Target, acyl carrier protein: MKRSEILAEVKAMLAEFGGVDPEQVDEQTAFIADLGLDSLVLVRMTVVAEERFGVRIPDEVAWELHTVGAVVGHVEEALAERPGVADRGRR

Starting binder, a 119-residue nanobody: EVQLVESGGGLVQPGGSLTLSCAASGSTSGQGTMAWYRQAPGKKRELVAGINSGGETLYMDSVKGRFTISRDNAKNSVYLQMNSLRAEDTAVYYCAAMVEVNGPVRPYWGQGTLVTVSS

Modelled complex:
Amino acid sequence: MKRSEILAEVKAMLAEFGGVDPEQVDEQTAFIADLGLDSLVLVRMTVVAEERFGVRIPDEVAWELHTVGAVVGHVEEALAERPGVADRGRR
Amino acid sequence: EVQLVESGGGLVQPGGSLTLSCAASGSTSGQGTMAWYRQAPGKKRELVAGINSGGETLYMDSVKGRFTISRDNAKNSVYLQMNSLRAEDTAVYYCAAMVEVNGPVRPYWGQGTLVTVSS
């Protein structure tokens, strides 16, 4: 999955679960400091991200991912470690 | 440090009810989001329900209408009322608290309490 496609999916999740305008989001956007999201939204997004990308985000790692770019980078690395899992026909 | 003390797990018949409790204690405020997760045999750990400091709630579709999360801010405690329990609700239930310490959110986890739904 390309990095740009991962970014687009994260923006979609922010719009769906965080009530965020995806056009106002880039990789430097911080979930709490910039978007004002509370940790309940972050909890939901972690679960959704694991399902949609088919990757694991260990709970200790999840809380260090403060920006959109950090999440995108983690997903990109996780897919590179498990290339066969990412090839399951997800859209 | 924040400590989470879970209670209320046990063995229950299908259709039964249980209330799980989780008390946060320690030197930092437990004013952030508190949540319940569960891990069933052979499945990933999943979010069950969460509640933020303002009382907003989140429920996964699998438990909506059957489970109710609530909190008592004076006691830094969160509760999970589980009704109409089914065999598929059998899991270890984990309490989590998201606490701000010097800016960044820091998660704390309980050790889990087992809920078994069986005849």

The site was largely helical. It offered hydrophobic side chains, including Ile32, Leu40, Val43 and Trp63, alongside polar Ser39 and His66 and charged Asp38, Arg44 and Asp59. Residues are numbered sequentially along each chain, not by an antibody scheme. All structures and binding outcomes described here were computed, not measured.

## Variant 1: P104I

In predicted binding, P104I in CDR3 made the binder far superior to the starting design. Proline had only grazed the target's His66, whereas isoleucine packed against it. The branched side chain probably offered the imidazole ring more surface, and removing proline may also have relaxed the loop. This variant became the working design.

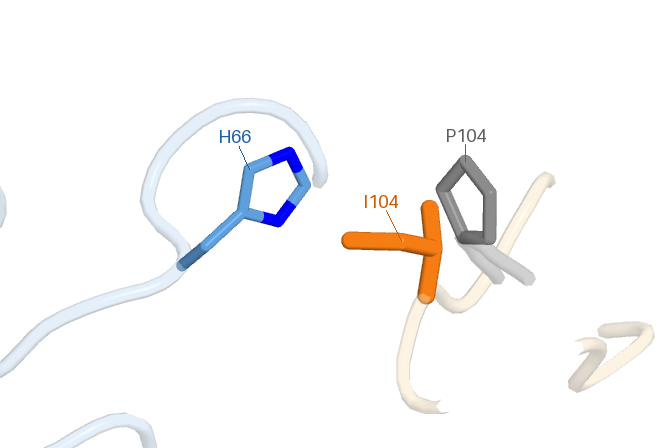
P104I beside target His66, with the old side chain in gray, the new one in orange and target residues in blue. Each close-up shows one of several predicted models, with close polar atoms joined by dashes; some don't hold up in repeat predictions, and the text doesn't count them.

## Variant 2: T33M

After T33M in CDR1, the binder was expected to lose affinity relative to the working design. Methionine kept the backbone hydrogen bond to target Ser39 and added contact with Val43, but lost threonine's side-chain hydrogen bonds to Ser39 and the Leu40 backbone. Extra packing apparently could not replace the hydroxyl, and Thr33 stayed.

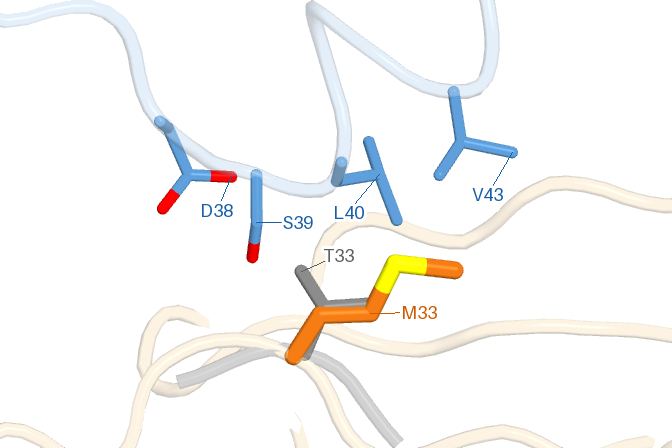
T33M with target Asp38, Ser39, Leu40 and Val43.

## Variant 3: E100Y

The modelled interface was more stable after E100Y in CDR3. Like glutamate, tyrosine lay against target Ile32, but it also reached Ser39 and hydrogen-bonded to its side chain and backbone. The binder's Val105 gained contact with target Leu42. A ring tipped with a hydroxyl seems to suit this partly polar patch, and the edit was carried forward.

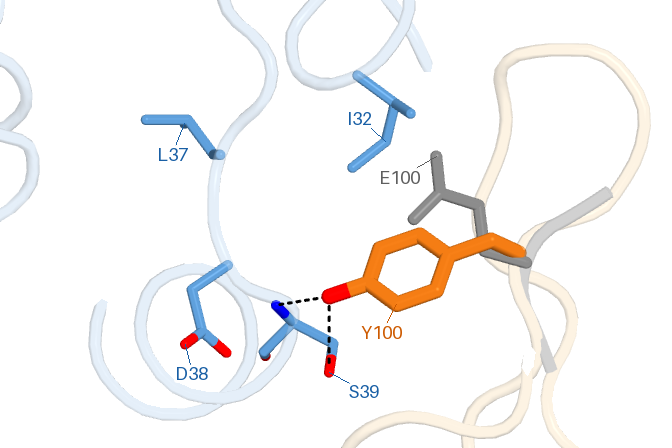
E100Y with target Ile32, Leu37, Asp38 and Ser39.

## Variant 4: P107R

Here P107R in CDR3 sharply lowered predicted binding. Arginine retained proline's contact with target Trp63 and formed a salt bridge with Asp59, but the binder's Arg45 lost its own bridge to that aspartate. Binder Tyr100 also lost a hydrogen bond to target Ser39, and binder Val105 left target Leu42. The edit seems to have traded one bridge for another while disturbing the loop, so Pro107 remained.

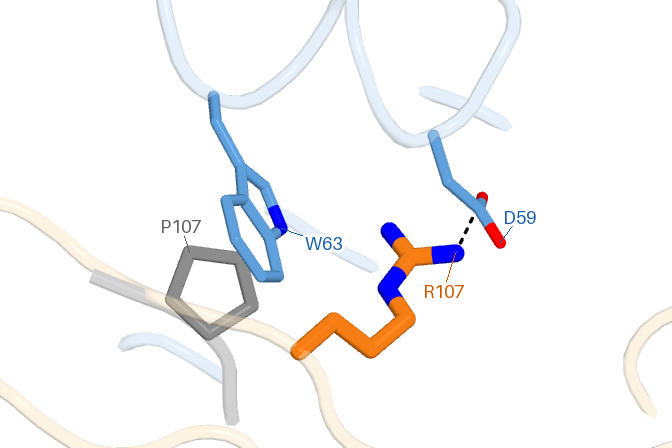
P107R with target Asp59 and Trp63.

## Variant 5: G50K

G50K in CDR2 was predicted to leave the binder far inferior to the working design. Glycine had made only marginal contact with target Leu40, and the lysine variant could not be placed reliably. There may be no room here for a long, charged side chain. Gly50 was kept.

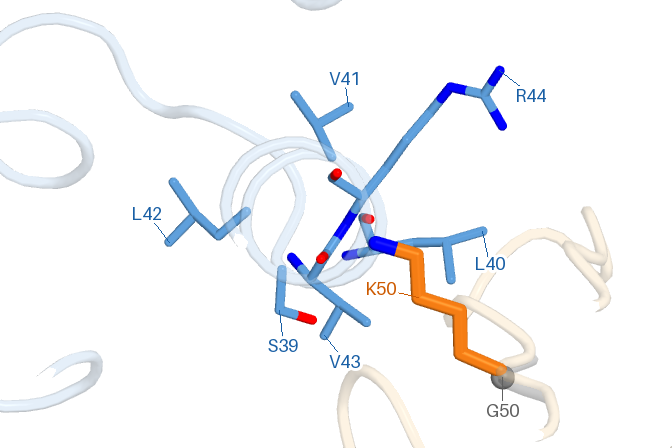
G50K laid onto the earlier design's pose, with target Ser39 through Arg44.

## Variant 6: L58G

After L58G in CDR2, computed affinity fell steeply. Leucine had rested against target Leu40 and Arg44, and without it no dependable binding geometry emerged. Lost packing is a likely cause, perhaps compounded by a more flexible backbone. The edit was dropped.

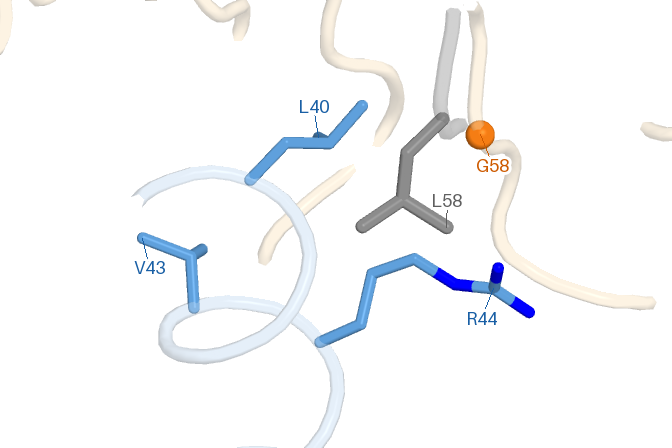
L58G with target Leu40, Val43 and Arg44.

## Variant 7: L58W

The interface after L58W was predicted to be less stable. Tryptophan still met target Arg44 and reached Val47, but gave up leucine's contact with Leu40. This suggests that covering Leu40 mattered more than adding hydrophobic bulk. The working design kept Leu58.

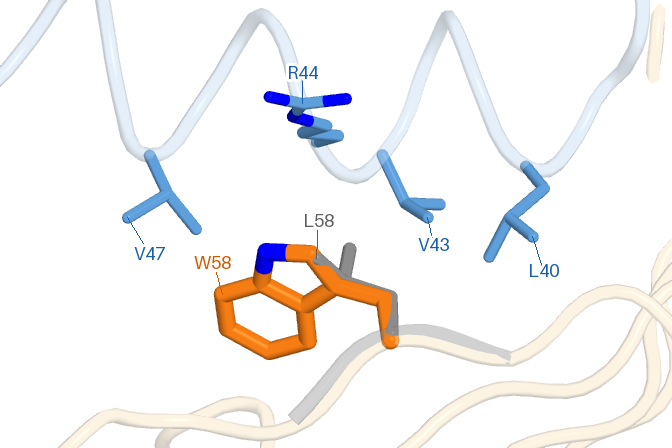
L58W with target Leu40, Val43, Arg44 and Val47.

## Variant 8: M98F

Here M98F in CDR3 raised predicted binding. Phenylalanine touched the same target residues as methionine had in the working design, Val43 and Trp63, while the binder's Lys44 gained contact with target Arg56. A rigid aromatic ring may fill the space between valine and indole better than a flexible chain does. The edit joined the working design.

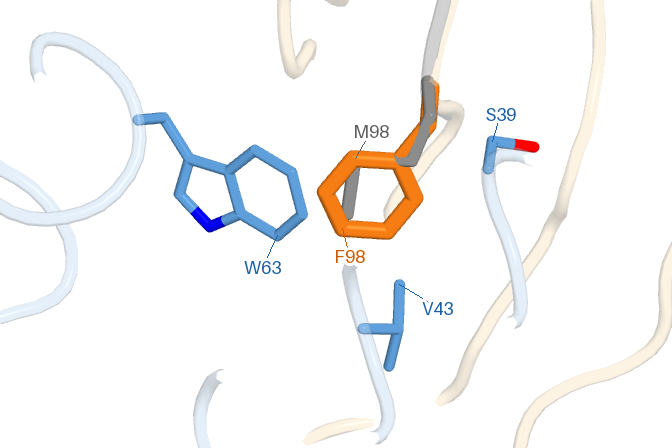
M98F with target Ser39, Val43 and Trp63.

## Variant 9: V105Q

In modelled binding, V105Q in CDR3 made the binder much poorer. Valine had nestled among target Ile32, Leu42 and Trp63, and glutamine exchanged Leu42 for Ser39. Binder Phe98 also picked up target Ser39, but Tyr100 lost its hydrogen bond to that residue's backbone, and framework packing against target Val47 and Arg56 disappeared. A polar amide probably fitted this hydrophobic cluster badly, and Val105 stayed.

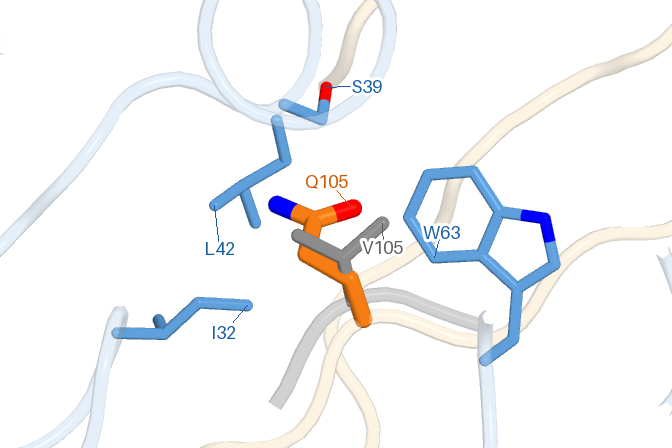
V105Q with target Ile32, Ser39, Leu42 and Trp63.

## Variant 10: Y100D

After Y100D, the binder showed a large predicted loss in affinity. Aspartate scarcely reached target Ile32 and made none of tyrosine's contacts with Ser39. The binder's Val105 also parted from target Leu42. The side chain was presumably too short to span the patch, and it put a charge near nonpolar surface. Tyr100 was retained.

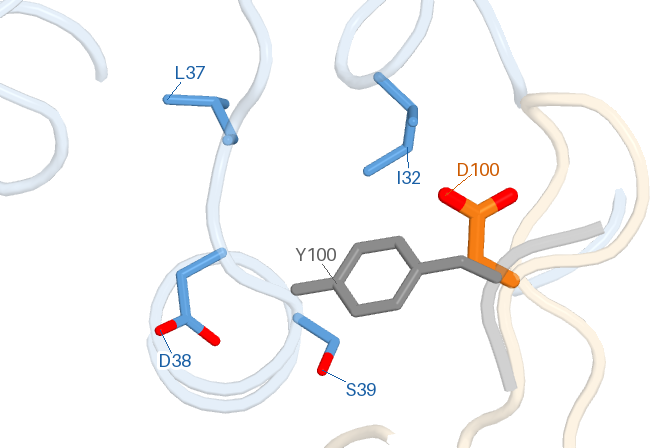
Y100D with target Ile32, Leu37, Asp38 and Ser39.

## Variant 11: I51L

The computed interface after I51L in CDR2 was about as stable as before. Both isomers merely brushed target Leu40, and the binder's Lys44 lost its packing against target Arg56 at no evident cost. The edit was not carried forward.

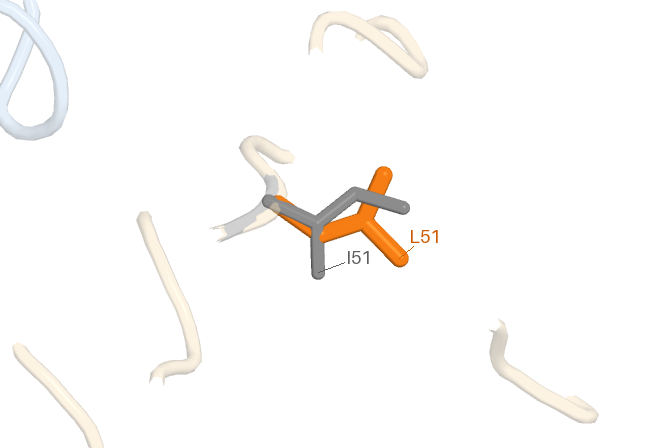
I51L, with no target residue close enough to be drawn.

## Variant 12: F98I

Here F98I greatly weakened predicted binding. Isoleucine held on to target Trp63 but lost Val43. Along CDR3, Tyr100 traded a hydrogen bond to target Ser39 for one to the Leu37 backbone, while Ile104 and Val105 lost target His66 and Leu42, respectively. A shorter, beta-branched residue may have shifted the loop, so hydrophobicity alone seemed insufficient. Phe98 remained.

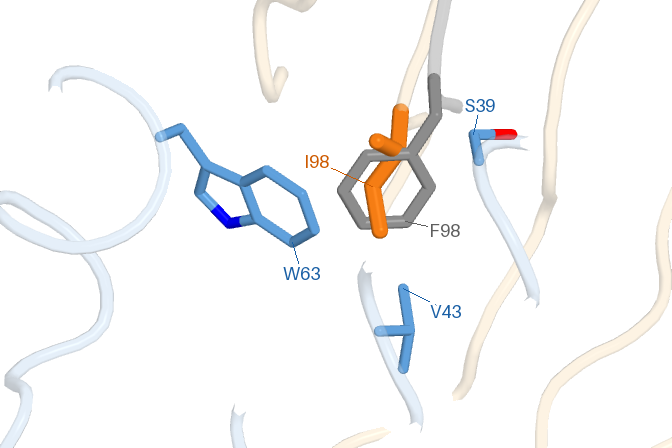
F98I with target Ser39, Val43 and Trp63.

## Variant 13: G103N

G103N in CDR3 left the binder on par with the working design in predicted binding. Glycine's backbone hydrogen bond to the backbone of target Ala33 gave way to packing against that residue, and binder Val105 gained contact with target Ser39. These changes may have offset each other. Gly103 stayed.

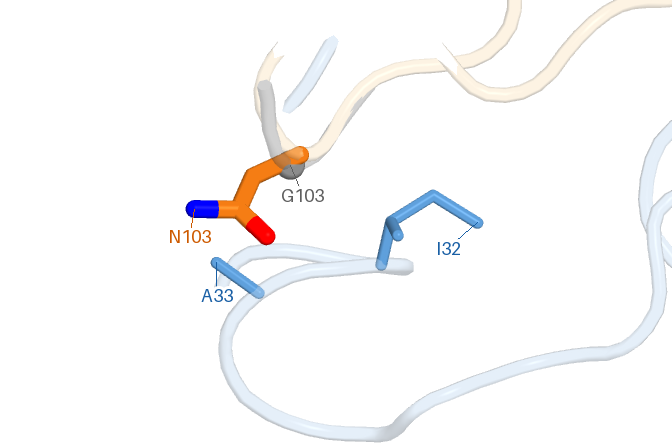
G103N with target Ile32 and Ala33.

## Variant 14: T57I

After T57I in CDR2, expected affinity roughly matched that of the working design. Threonine had skimmed target Leu40 and Arg44, and isoleucine skimmed only Leu40. The position seemed too peripheral for added hydrophobicity to help, and the edit was set aside.

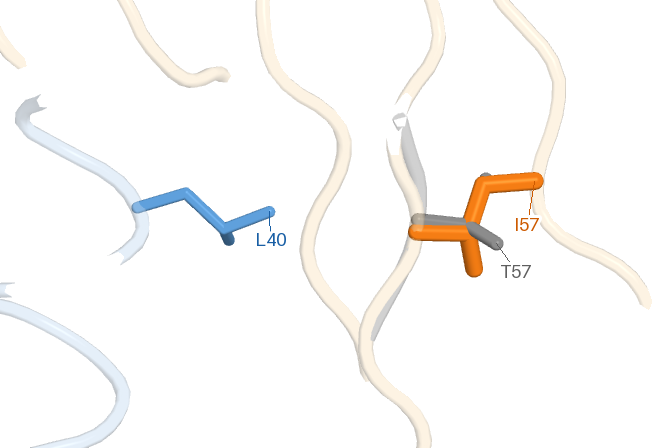
T57I with target Leu40.

## Variant 15: G103Y

The interface after G103Y was modelled as about equally stable. As with asparagine, packing against target Ala33 replaced glycine's backbone hydrogen bond. Tolerance of so large a ring suggests open space around this position. The working design was unchanged.

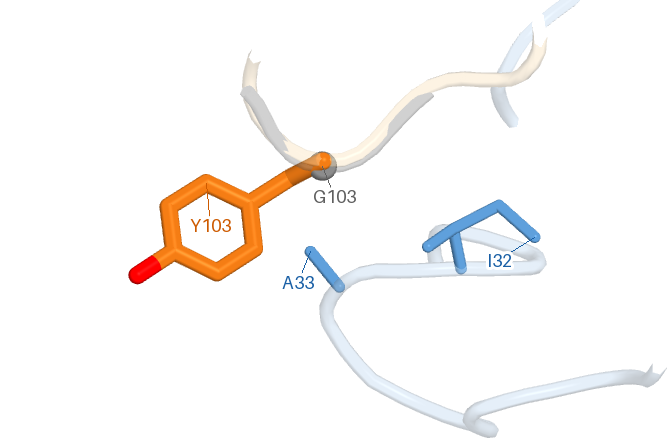
G103Y with target Ile32 and Ala33.

## Variant 16: T33F

Here T33F lowered predicted binding severely. Threonine had both packed and hydrogen-bonded with target Ser39 and Leu40, whereas the variant yielded no trustworthy arrangement of the complex. Phenylalanine lacks the hydroxyl, as methionine did, and its rigid bulk probably fitted even less well. Thr33 was kept.

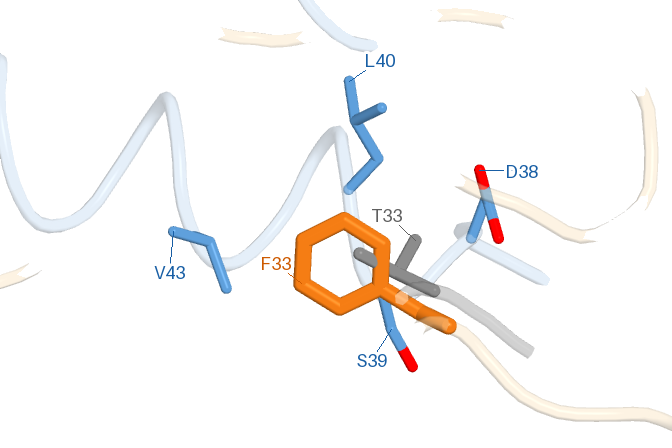
T33F with target Asp38, Ser39, Leu40 and Val43.

## Variant 17: Y100E

Y100E, a return to the starting residue, made the binder inferior to the working design in computed binding. Glutamate kept contact with target Ile32 but lost the packing and hydrogen bonds at Ser39, and a new contact between binder Val105 and that serine did not compensate. Its longer reach may explain why it fared less badly than aspartate. Tyr100 stayed.

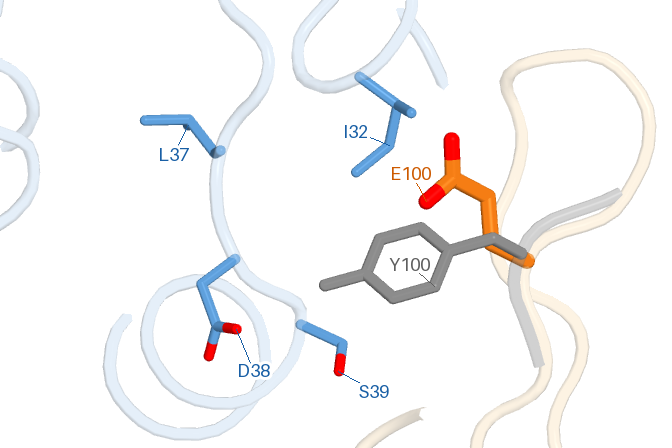
Y100E with target Ile32, Leu37, Asp38 and Ser39.

## Variant 18: L58D

After L58D, predicted affinity was about level with the working design. Aspartate preserved contact with target Leu40 and replaced packing against Arg44 with a salt bridge, while the backbone of binder Tyr59 gained a hydrogen bond to that arginine. These polar contacts plausibly made up for the smaller nonpolar surface. With no clear gain, Leu58 remained.

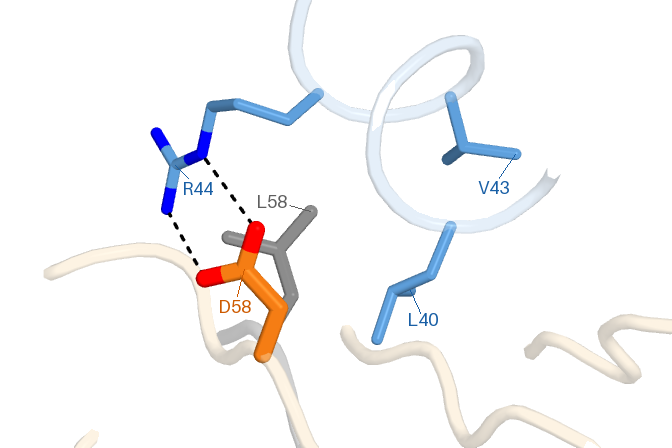
L58D with target Leu40, Val43 and Arg44.

## Variant 19: G32A

The modelled interface was far less stable after G32A in CDR1. Glycine had lightly touched target Ser39, and alanine made no consistent target contact. Neighboring Thr33 lost its backbone hydrogen bond and packing with Ser39, and binder Tyr100 also lost a hydrogen bond to it. Glycine probably allowed a backbone shape or close approach that a methyl group hindered. The edit was dropped.

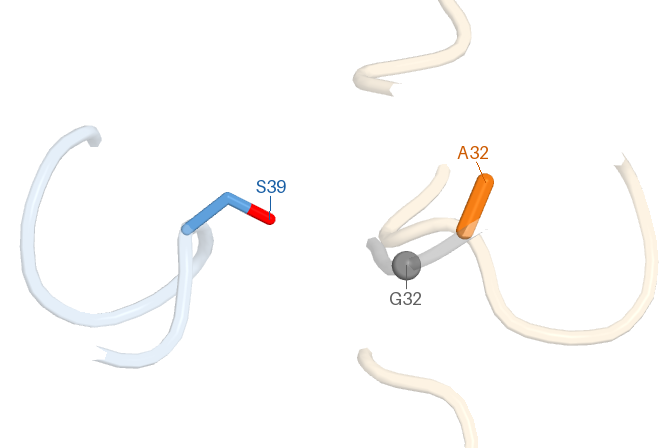
G32A with target Ser39.

## The final design and the target's preferences

The best design combined M98F/E100Y/P104I. It was predicted to bind far better than the start, with a confidently modelled interface.

Final sequence: EVQLVESGGGLVQPGGSLTLSCAASGSTSGQGTMAWYRQAPGKKRELVAGINSGGETLYMDSVKGRFTISRDNAKNSVYLQMNSLRAEDTAVYYCAAFVYVNGIVRPYWGQGTLVTVSS

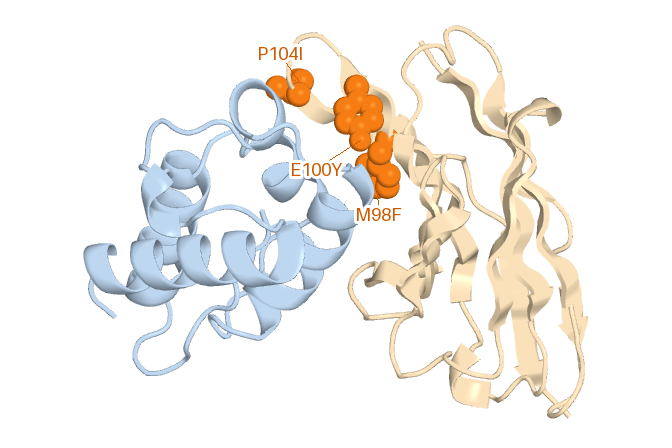
The whole final complex, with the target in pale blue, the binder in pale orange and the side chains changed by M98F/E100Y/P104I as orange spheres.

The predictions favor a binder that surrounds target Ser39 with hydrogen bonds and covers the hydrophobic surface beside it. The hydrogen bonds call for a small hydroxyl-bearing residue at binder position 33, glycine next to it at 32, and the reach of tyrosine at 100. For packing, they favor phenylalanine at 98 against target Val43 and Trp63, isoleucine at 104 against His66, a compact nonpolar residue at 105 among Ile32, Leu42 and Trp63, and proline at 107 against Trp63. Binder position 58 did best when it engaged both target Leu40 and Arg44, as either leucine or aspartate could.

Binder positions 51, 57 and 103 tolerated the edits tried, without benefit. The predictions argue against enlarging positions 32 or 33, placing lysine at 50 or glycine or tryptophan at 58, and using isoleucine at 98, an acid at 100 or a polar amide at 105. They also disfavor arginine at 107, where a new salt bridge came at the cost of contacts already in place.